# Fitting a minibinder to the strands and helices of a hydrolase

A surface that mixes oily and charged side chains poses an awkward chemical problem. Covering the oily groups is favorable, but any charge or backbone group stripped of its water needs a new partner. The site considered here, on a metal-dependent hydrolase from Eubacteriales, spread such a mixture across strands, loops and helices.

The target sequence, possibly one domain of the protein, was: MSAEIEPDGKVIVRAPLKLPMRDIESFLNEKSRLIEKHVRKRIAENDALSETRPFTPAEIRKMADMAVEIIPRRVEYYAELMGVSYNRITIRNQKTRWGSCTSEGNLNFNCLLVMTPPEVLDSVVVHELCHRIHPNHSKAFYDAVYKVFPDYDRCDKWLKENGRLLIRRMTGE

The starting minibinder, 64 residues long, was: LSEEEMEKYARPIKVTDEEVAFDFTYDPKENPLGLSLLEVIDIVIKVFLREKRRLYERRRRRRQ

The predicted pose of the binder on its target:
């Protein structure tokens, strides 16, 4: 059983399926002070990145490194849940899109997604994976999205309200 | 807490016959209810039990 601190400050816990819940609870409680210390440190580092000025090249590189670790795990989880396949994942610093999916199943994601709430990142992952079922933004496409991700509209609204500010920090515009 | 509210604190990443993996947060910006780390750990436990139950239900259906 393990606990790791992610670049975004989240804690990843991995356990065997058969491990008793008492042992999981004991591990997390035993490690709780260490986990809290490292999470607070990571959050403070990320708060320093939340200024409204344009992102530096070093900050963009850090966001890309975070995205390469985080996004593929979310894609793998949802692809398995949804029963869909995909070809490859590419992390980009795009100016106009949060994600895309080609007819061959090539998934592209904006590294800036790691600066969005975790549920917003997930909503984009689910959106792009639904193109493996429905290539166009039809009613059937959105019905498939809502089946997997009922909270999609709230997350989409967040992107519409906050996404341009993040993109301006990426592009300098 | 509803399932939607619990997922704001703890999210399944990988759920297989061999392993389960979750992420969880203790970021004040992601903590609208003001929960302590111990309370967030309780949510992690509940989400794990839910995913274990869901996995067993999927396996039972496939065997029919």
């Amino acid at each position: 059983m393990s606990a790791e601190i992610e670049p975004d400050g989240k804690v990843i816990v991995r356990a065997p399926l058969k491990l008793p819940m008492r042992d999981i609870e004991s591990f997390l409680n035993e490690k709780s002070r260490l986990i809290e210390k490292h999470v607070r440190k990571r959050i403070a580092e990320n708060d320093a990145l939340s200024e409204t000025r344009p992102f530096t090249p070093a900050e963009i590189r850090k966001m890309a490194d975070m995205a390469v670790e985080i996004i593929p795990r979310r894609v793998e989880y949802y692809a398995e849940l949804m029963g869909v396949s995909y070809n490859r994942i590419t992390i980009r610093n795009q100016k106009t899109r949060w994600g895309s999916c080609t007819s061959e199943g090539n998934l592209n994601f904006n590294c800036l997604l790691v600066m969005t709430p975790p549920e917003v990142l997930d909503s984009v992952v689910v959106h792009e994976l639904c193109h493996r079922i429905h290539p166009n933004h039809s009613k059937a496409f959105y019905d498939a999205v809502y089946k997997v991700f009922p909270d999609y509209d709230r997350c989409d609204k967040w992107l519409k309200e906050n996404g341009r500010l993040l993109i301006r920090r990426m592009t300098g515009e | 807490l509803s399932e939607e509210e619990m997922e704001k604190y703890a999210r399944p990443i990988k759920v297989t016959d061999e392993e389960v993996a979750f992420d969880f947060t203790y970021d004040p910006k992601e903590n609208p209810l003001g929960l302590s780390l111990l309370e967030v750990i309780d949510i992690v436990i509940k989400v794990f039990l839910r995913e274990k139950r869901r996995l067993y239900e999927r396996r039972r259906r496939r065997r029919q």

A script chose the mutations, and each design was compared with the best design so far. All structures were predicted, and all changes in binding were computed rather than measured.

## 1. Aspartate in place of Phe24

Phe24 sat in the binder's second strand. Its contacts were unknown, because the starting design could not be placed reliably on the target. With aspartate there, the design ranked worse and was set aside. Its placement was also uncertain, though trading a large nonpolar ring for a charge may have removed useful hydrophobic surface.

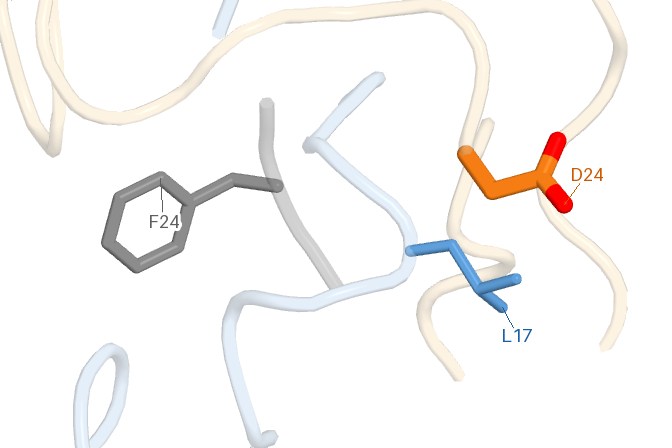
Aspartate (orange) in place of binder Phe24 (gray), with target Leu17 (blue) and the old binder laid onto the new pose. The close-ups each come from a single predicted structure, whose polar contacts are dashed; a bond that most other predictions lack is treated as absent in the text.

## 2. Tyrosine in place of Ile45

In the binder's second helix, Ile45, whose partners were likewise unknown, became tyrosine. This design came out behind in the prediction, so isoleucine stayed. No dependable pose emerged to show whether the ring's bulk or its hydroxyl was responsible.

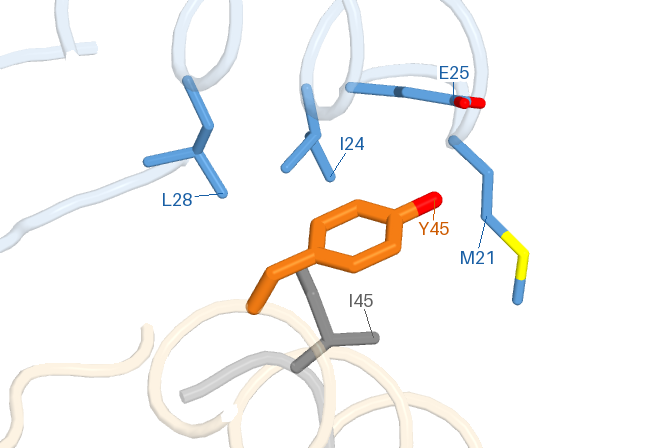
Tyrosine in place of binder Ile45, with target Met21, Ile24, Glu25 and Leu28.

## 3. Glutamate in place of Leu37

Glutamate replaced Leu37, another residue of the binder's second helix without assignable contacts. The result ranked lower and was dropped. The pose remained unsettled, but one reading is that this position preferred a nonpolar side chain.

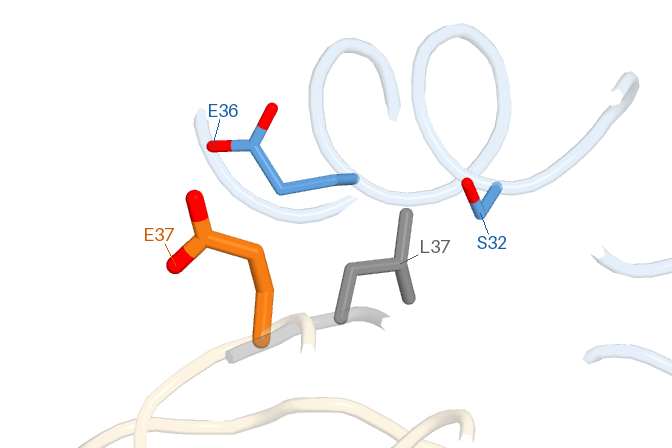
Glutamate in place of binder Leu37, with target Ser32 and Glu36.

## 4. Isoleucine in place of Ala21

The binder's small Ala21, in the second strand and with no known partners, gave way to isoleucine. The ranking hardly moved, and alanine was retained. The extra hydrocarbon did not settle the binder into a definite position.

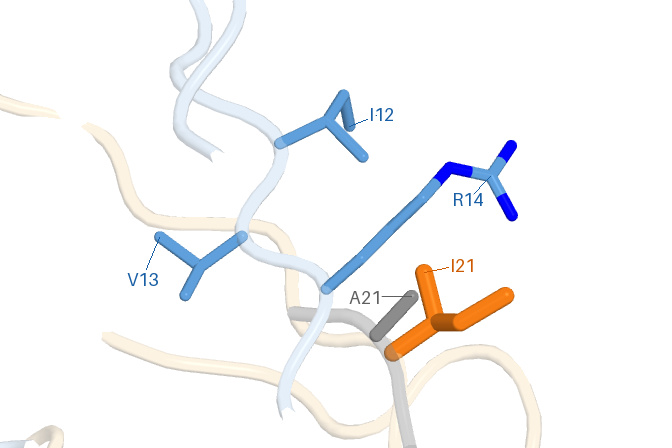
Isoleucine in place of binder Ala21, with target Ile12, Val13 and Arg14.

## 5. Tyrosine in place of Phe48

This mutation added a hydroxyl to Phe48, a residue of the binder's second helix whose surroundings were unresolved. The design ranked worse and was not kept. Burying a hydroxyl without a hydrogen-bond partner is costly, although without a trustworthy pose that explanation remained a guess.

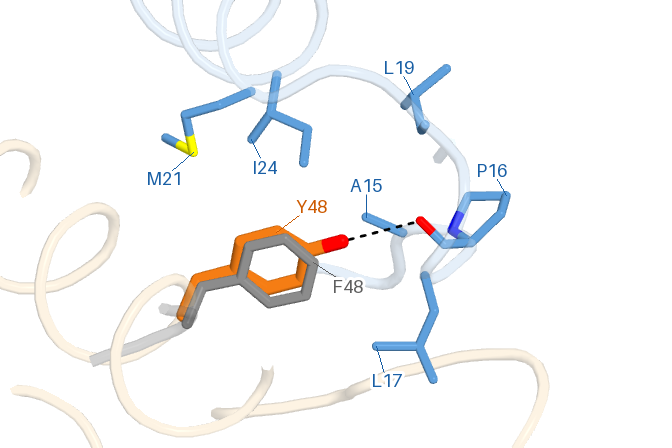
Tyrosine in place of binder Phe48, with target Ala15, Pro16, Leu17, Leu19, Met21 and Ile24.

## 6. Glutamate in place of Phe24

Binder Phe24, still without defined contacts, was changed to glutamate, which reaches one carbon farther than aspartate. The prediction put it behind the starting design. No reliable pose appeared, but both acids had now fared poorly, suggesting that lost ring surface or added charge mattered more than reach.

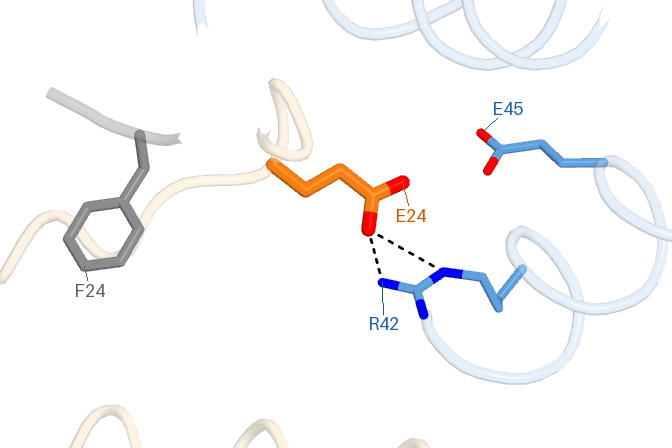
Glutamate in place of binder Phe24, with target Arg42 and Glu45 and the old binder laid onto the new pose.

## 7. Arginine in place of Asp42

Arginine reversed the charge of Asp42, which had no established partner in its place on the binder's second helix. The two designs ranked about level, and aspartate stayed. Placement was again uncertain, and nothing indicated a preference for either charge.

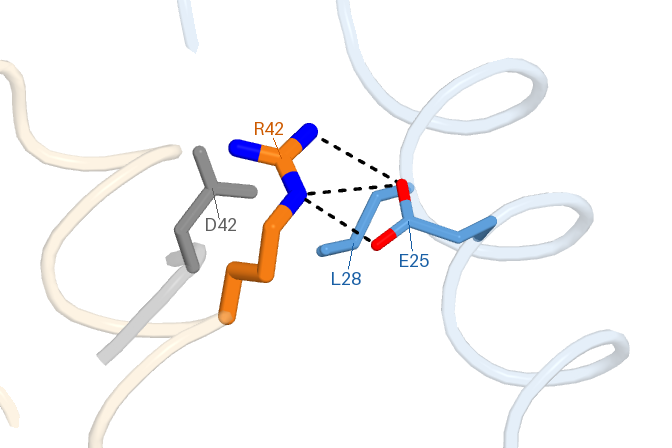
Arginine in place of binder Asp42, with target Glu25 and Leu28 and the old binder laid onto the new pose.

## 8. Glycine in place of Lys52

Farther along that helix, glycine removed the side chain of binder Lys52, whose contacts were undetermined. This design ranked lower, leaving the start as the best design so far. It could not be positioned either, so the cause might have been the missing side chain or glycine's tendency to loosen helices.

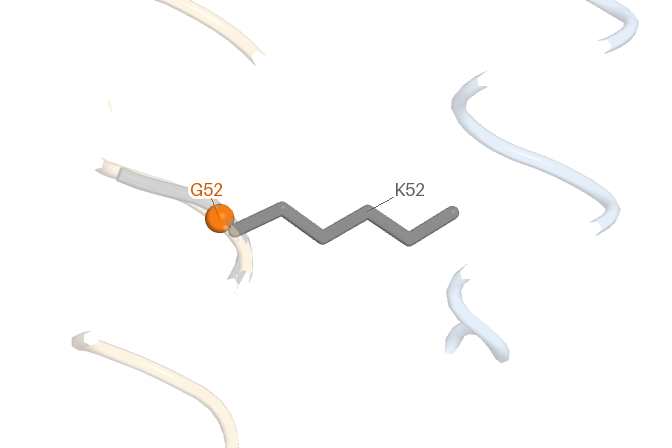
Glycine in place of binder Lys52, with the old binder laid onto the new pose and no target residue close enough to draw.

## 9. Phenylalanine in place of Leu37

Binder Leu37, its neighbors still unknown, became phenylalanine. The design ranked better and became the best design so far. The complex now had a credible pose, with the ring against Ser32, Ile35 and Glu36 on a target helix. A broad nonpolar face probably suited the isoleucine and the carbon portions of its polar neighbors.

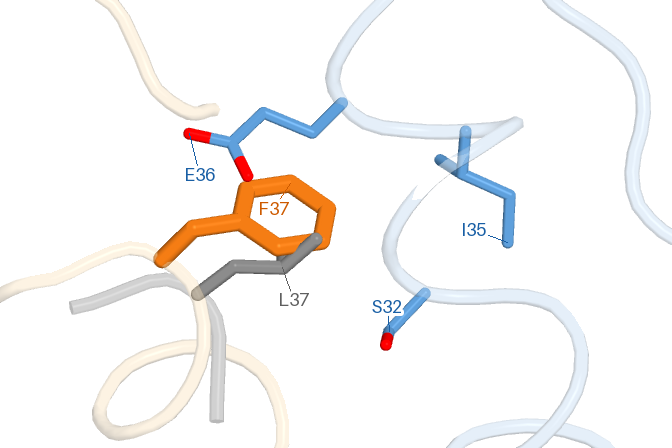
Phenylalanine in place of binder Leu37, with target Ser32, Ile35 and Glu36.

## 10. Arginine in place of Asp23

Asp23, in the binder's second strand, lay against target Lys10. With arginine in its place, the design came out far ahead in the prediction, and the mutation was carried forward alongside Phe37.

Arginine still touched Lys10 and added a salt bridge to target Glu6, while binder Glu30 gained a salt bridge to Lys10. These new charge pairs likely drove the gain. Looking only at the nearby lysine would have argued against a positive residue, but arginine was long enough to reach an acid.

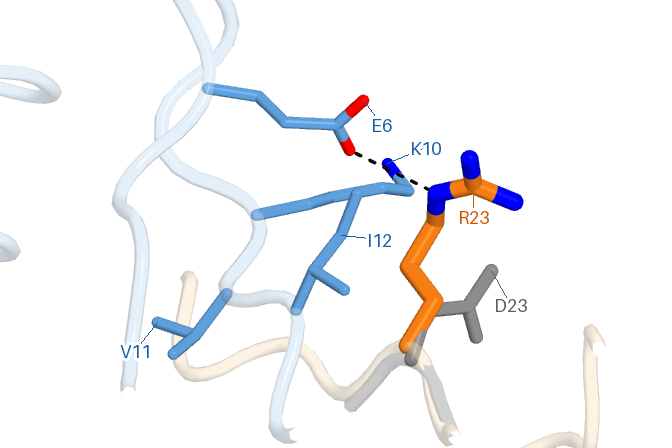
Arginine in place of binder Asp23, with target Glu6, Lys10, Val11 and Ile12 and the old binder laid onto the new pose.

## 11. Methionine in place of Lys52

Binder Lys52 now hydrogen-bonded to the backbone of target Leu17 and Leu19 and touched Leu17, Met21 and Ile24. Substituting methionine, similarly slender but uncharged, ranked worse, so lysine remained.

Methionine kept only the contact with Leu17, and binder Phe48 lost touch with target Met1. Together with the glycine result, this suggested that the position needed lysine's ability to donate hydrogen bonds to the target loop.

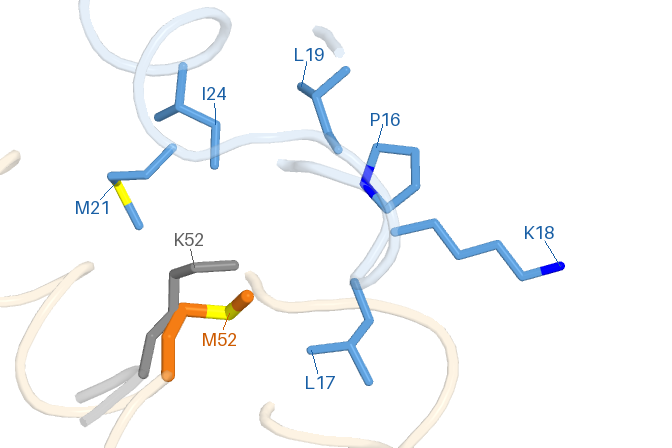
Methionine in place of binder Lys52, with target residues including Leu17, Leu19, Met21 and Ile24.

## 12. Isoleucine in place of Phe22

Phe22, in the binder's second strand, shared a backbone hydrogen bond with target Val13. Isoleucine there ranked higher, giving a new best design so far.

The backbone bond persisted, binder Arg23 gained contact with target Ile12, and binder Ala21 lost contact with target Arg14. That exchange did not clearly explain the gain. Isoleucine branches close to the backbone and favors strands, so it may have steadied the pairing.

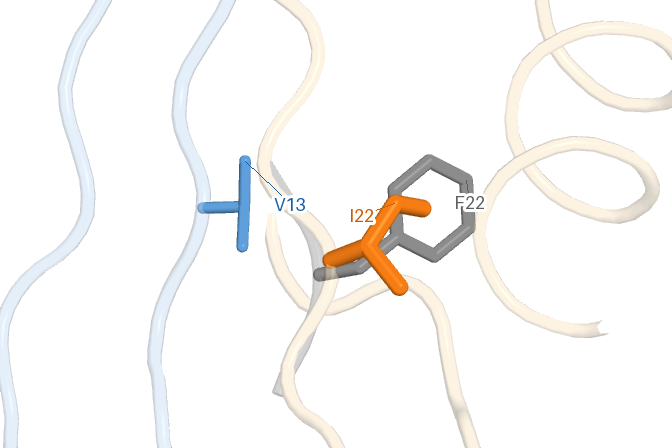
Isoleucine in place of binder Phe22, with target Val13.

## 13. Valine in place of Ile43

Valine trimmed one carbon from Ile43, a residue of the binder's second helix that made no consistent contact with the target. The ranking was essentially unchanged, and isoleucine stayed. Valine found no lasting partner either, as might be expected of a conservative change outside the interface.

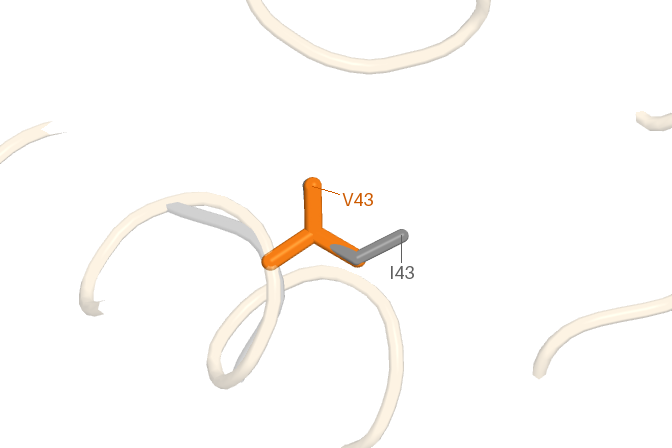
Valine in place of binder Ile43, with no target residue close enough to draw.

## 14. Asparagine in place of Phe37

Binder Phe37, resting against target Ser32, Ile35 and Glu36, was exchanged for the smaller, polar asparagine. The design fell behind in the prediction and was dropped.

Asparagine touched and hydrogen-bonded to Glu36 but lost Ser32 and Ile35. Elsewhere, target Arg74 formed a salt bridge with binder Glu7 while coming close to the like charge of binder Arg11. As with glutamate earlier, a polar group seemed a poor substitute for nonpolar coverage.

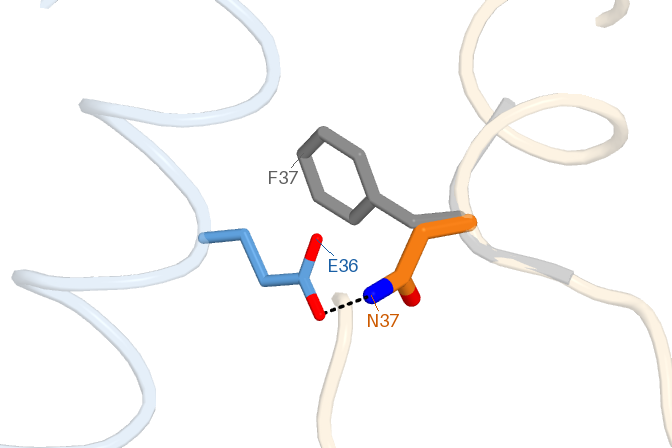
Asparagine in place of binder Phe37, with target Glu36 and the old binder laid onto the new pose.

## 15. Aspartate in place of Ile22

Aspartate replaced binder Ile22, whose link to the target was its backbone hydrogen bond with Val13. This design ranked far worse, and isoleucine was retained. The binder could no longer be placed with confidence. Aspartate is a poor strand former and costly to remove from water, so it may have disrupted a pairing that both phenylalanine and isoleucine supported.

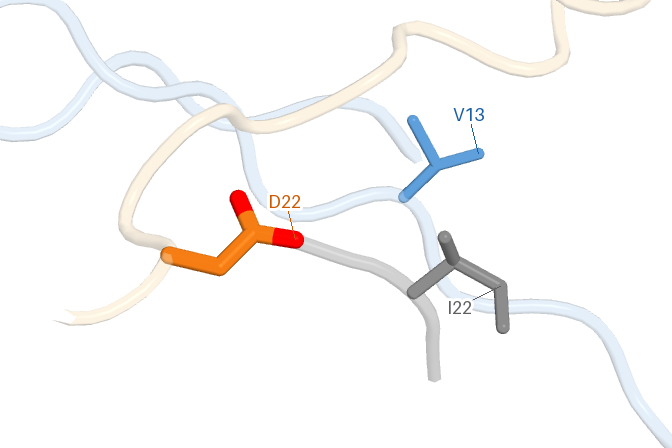
Aspartate in place of binder Ile22, with target Val13 and the variant laid onto the earlier design's pose.

## 16. Methionine in place of Phe48

Binder Phe48 nestled among target Met1, Val13, Ala15, Met21 and Ile24. A design with methionine there ranked about the same, so phenylalanine stayed.

Methionine held on to Ala15, Met21 and Ile24 but not Met1 or Val13, while binder Tyr56 gained contact with target Leu17. Given tyrosine's earlier result, nonpolar character appeared to matter more here than an aromatic ring.

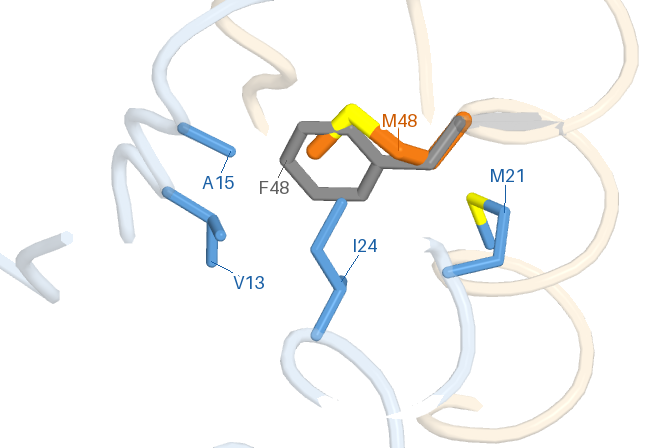
Methionine in place of binder Phe48, with target Val13, Ala15, Met21 and Ile24 and the old binder laid onto the new pose.

## What this target wants from a binder

The best design overall was design 12, which combined phenylalanine in place of Leu37, arginine in place of Asp23 and isoleucine in place of Phe22. It ranked far better than the start, and its interface was predicted with confidence.

Its sequence was: LSEEEMEKYARPIKVTDEEVAIRFTYDPKENPLGLSFLEVIDIVIKVFLREKRRLYERRRRRRQ

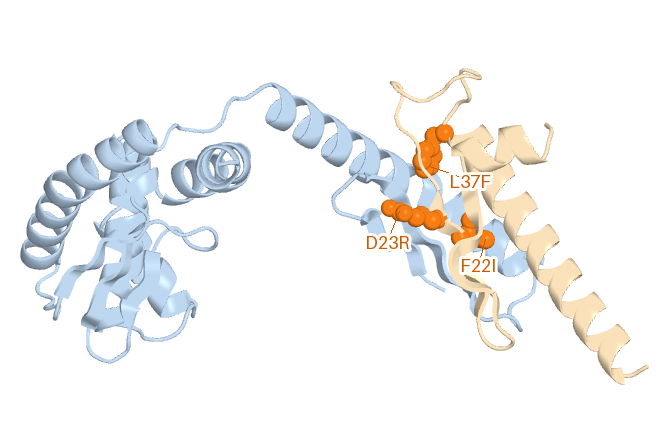
The whole final complex, with the target pale blue, the binder pale orange and the side chains that differ from the start as orange spheres.

The predictions favored a binder that paired with the target's strand and adjoining loop. Binder Glu18, Val20, Ile22 and Phe24 made backbone hydrogen bonds to target Leu17, Ala15, Val13 and Val11, respectively. Along this stretch, the preferred side chains were a nonpolar strand former at position 22, a long positive residue at 23 and phenylalanine rather than an acid at 24. In the final model, Arg23 formed salt bridges with target Glu6 and Asp8, and Phe24 covered target Val11 and Val13.

The binder's second helix supplied much of the remaining interface. There the predictions favored a broad nonpolar ring at 37, isoleucine over tyrosine at 45 beside target Glu25, and phenylalanine or methionine at 48 in the target's oily patch. At 52 they favored lysine, which reached the backbone of target Leu17 and Leu19.

The substitutions tried at binder positions 21, 42 and 43 made little difference. The changes to avoid, according to the predictions, were acids at 24, glutamate or asparagine at 37, tyrosine at 45 or 48, loss of the lysine at 52 and, especially, aspartate at 22.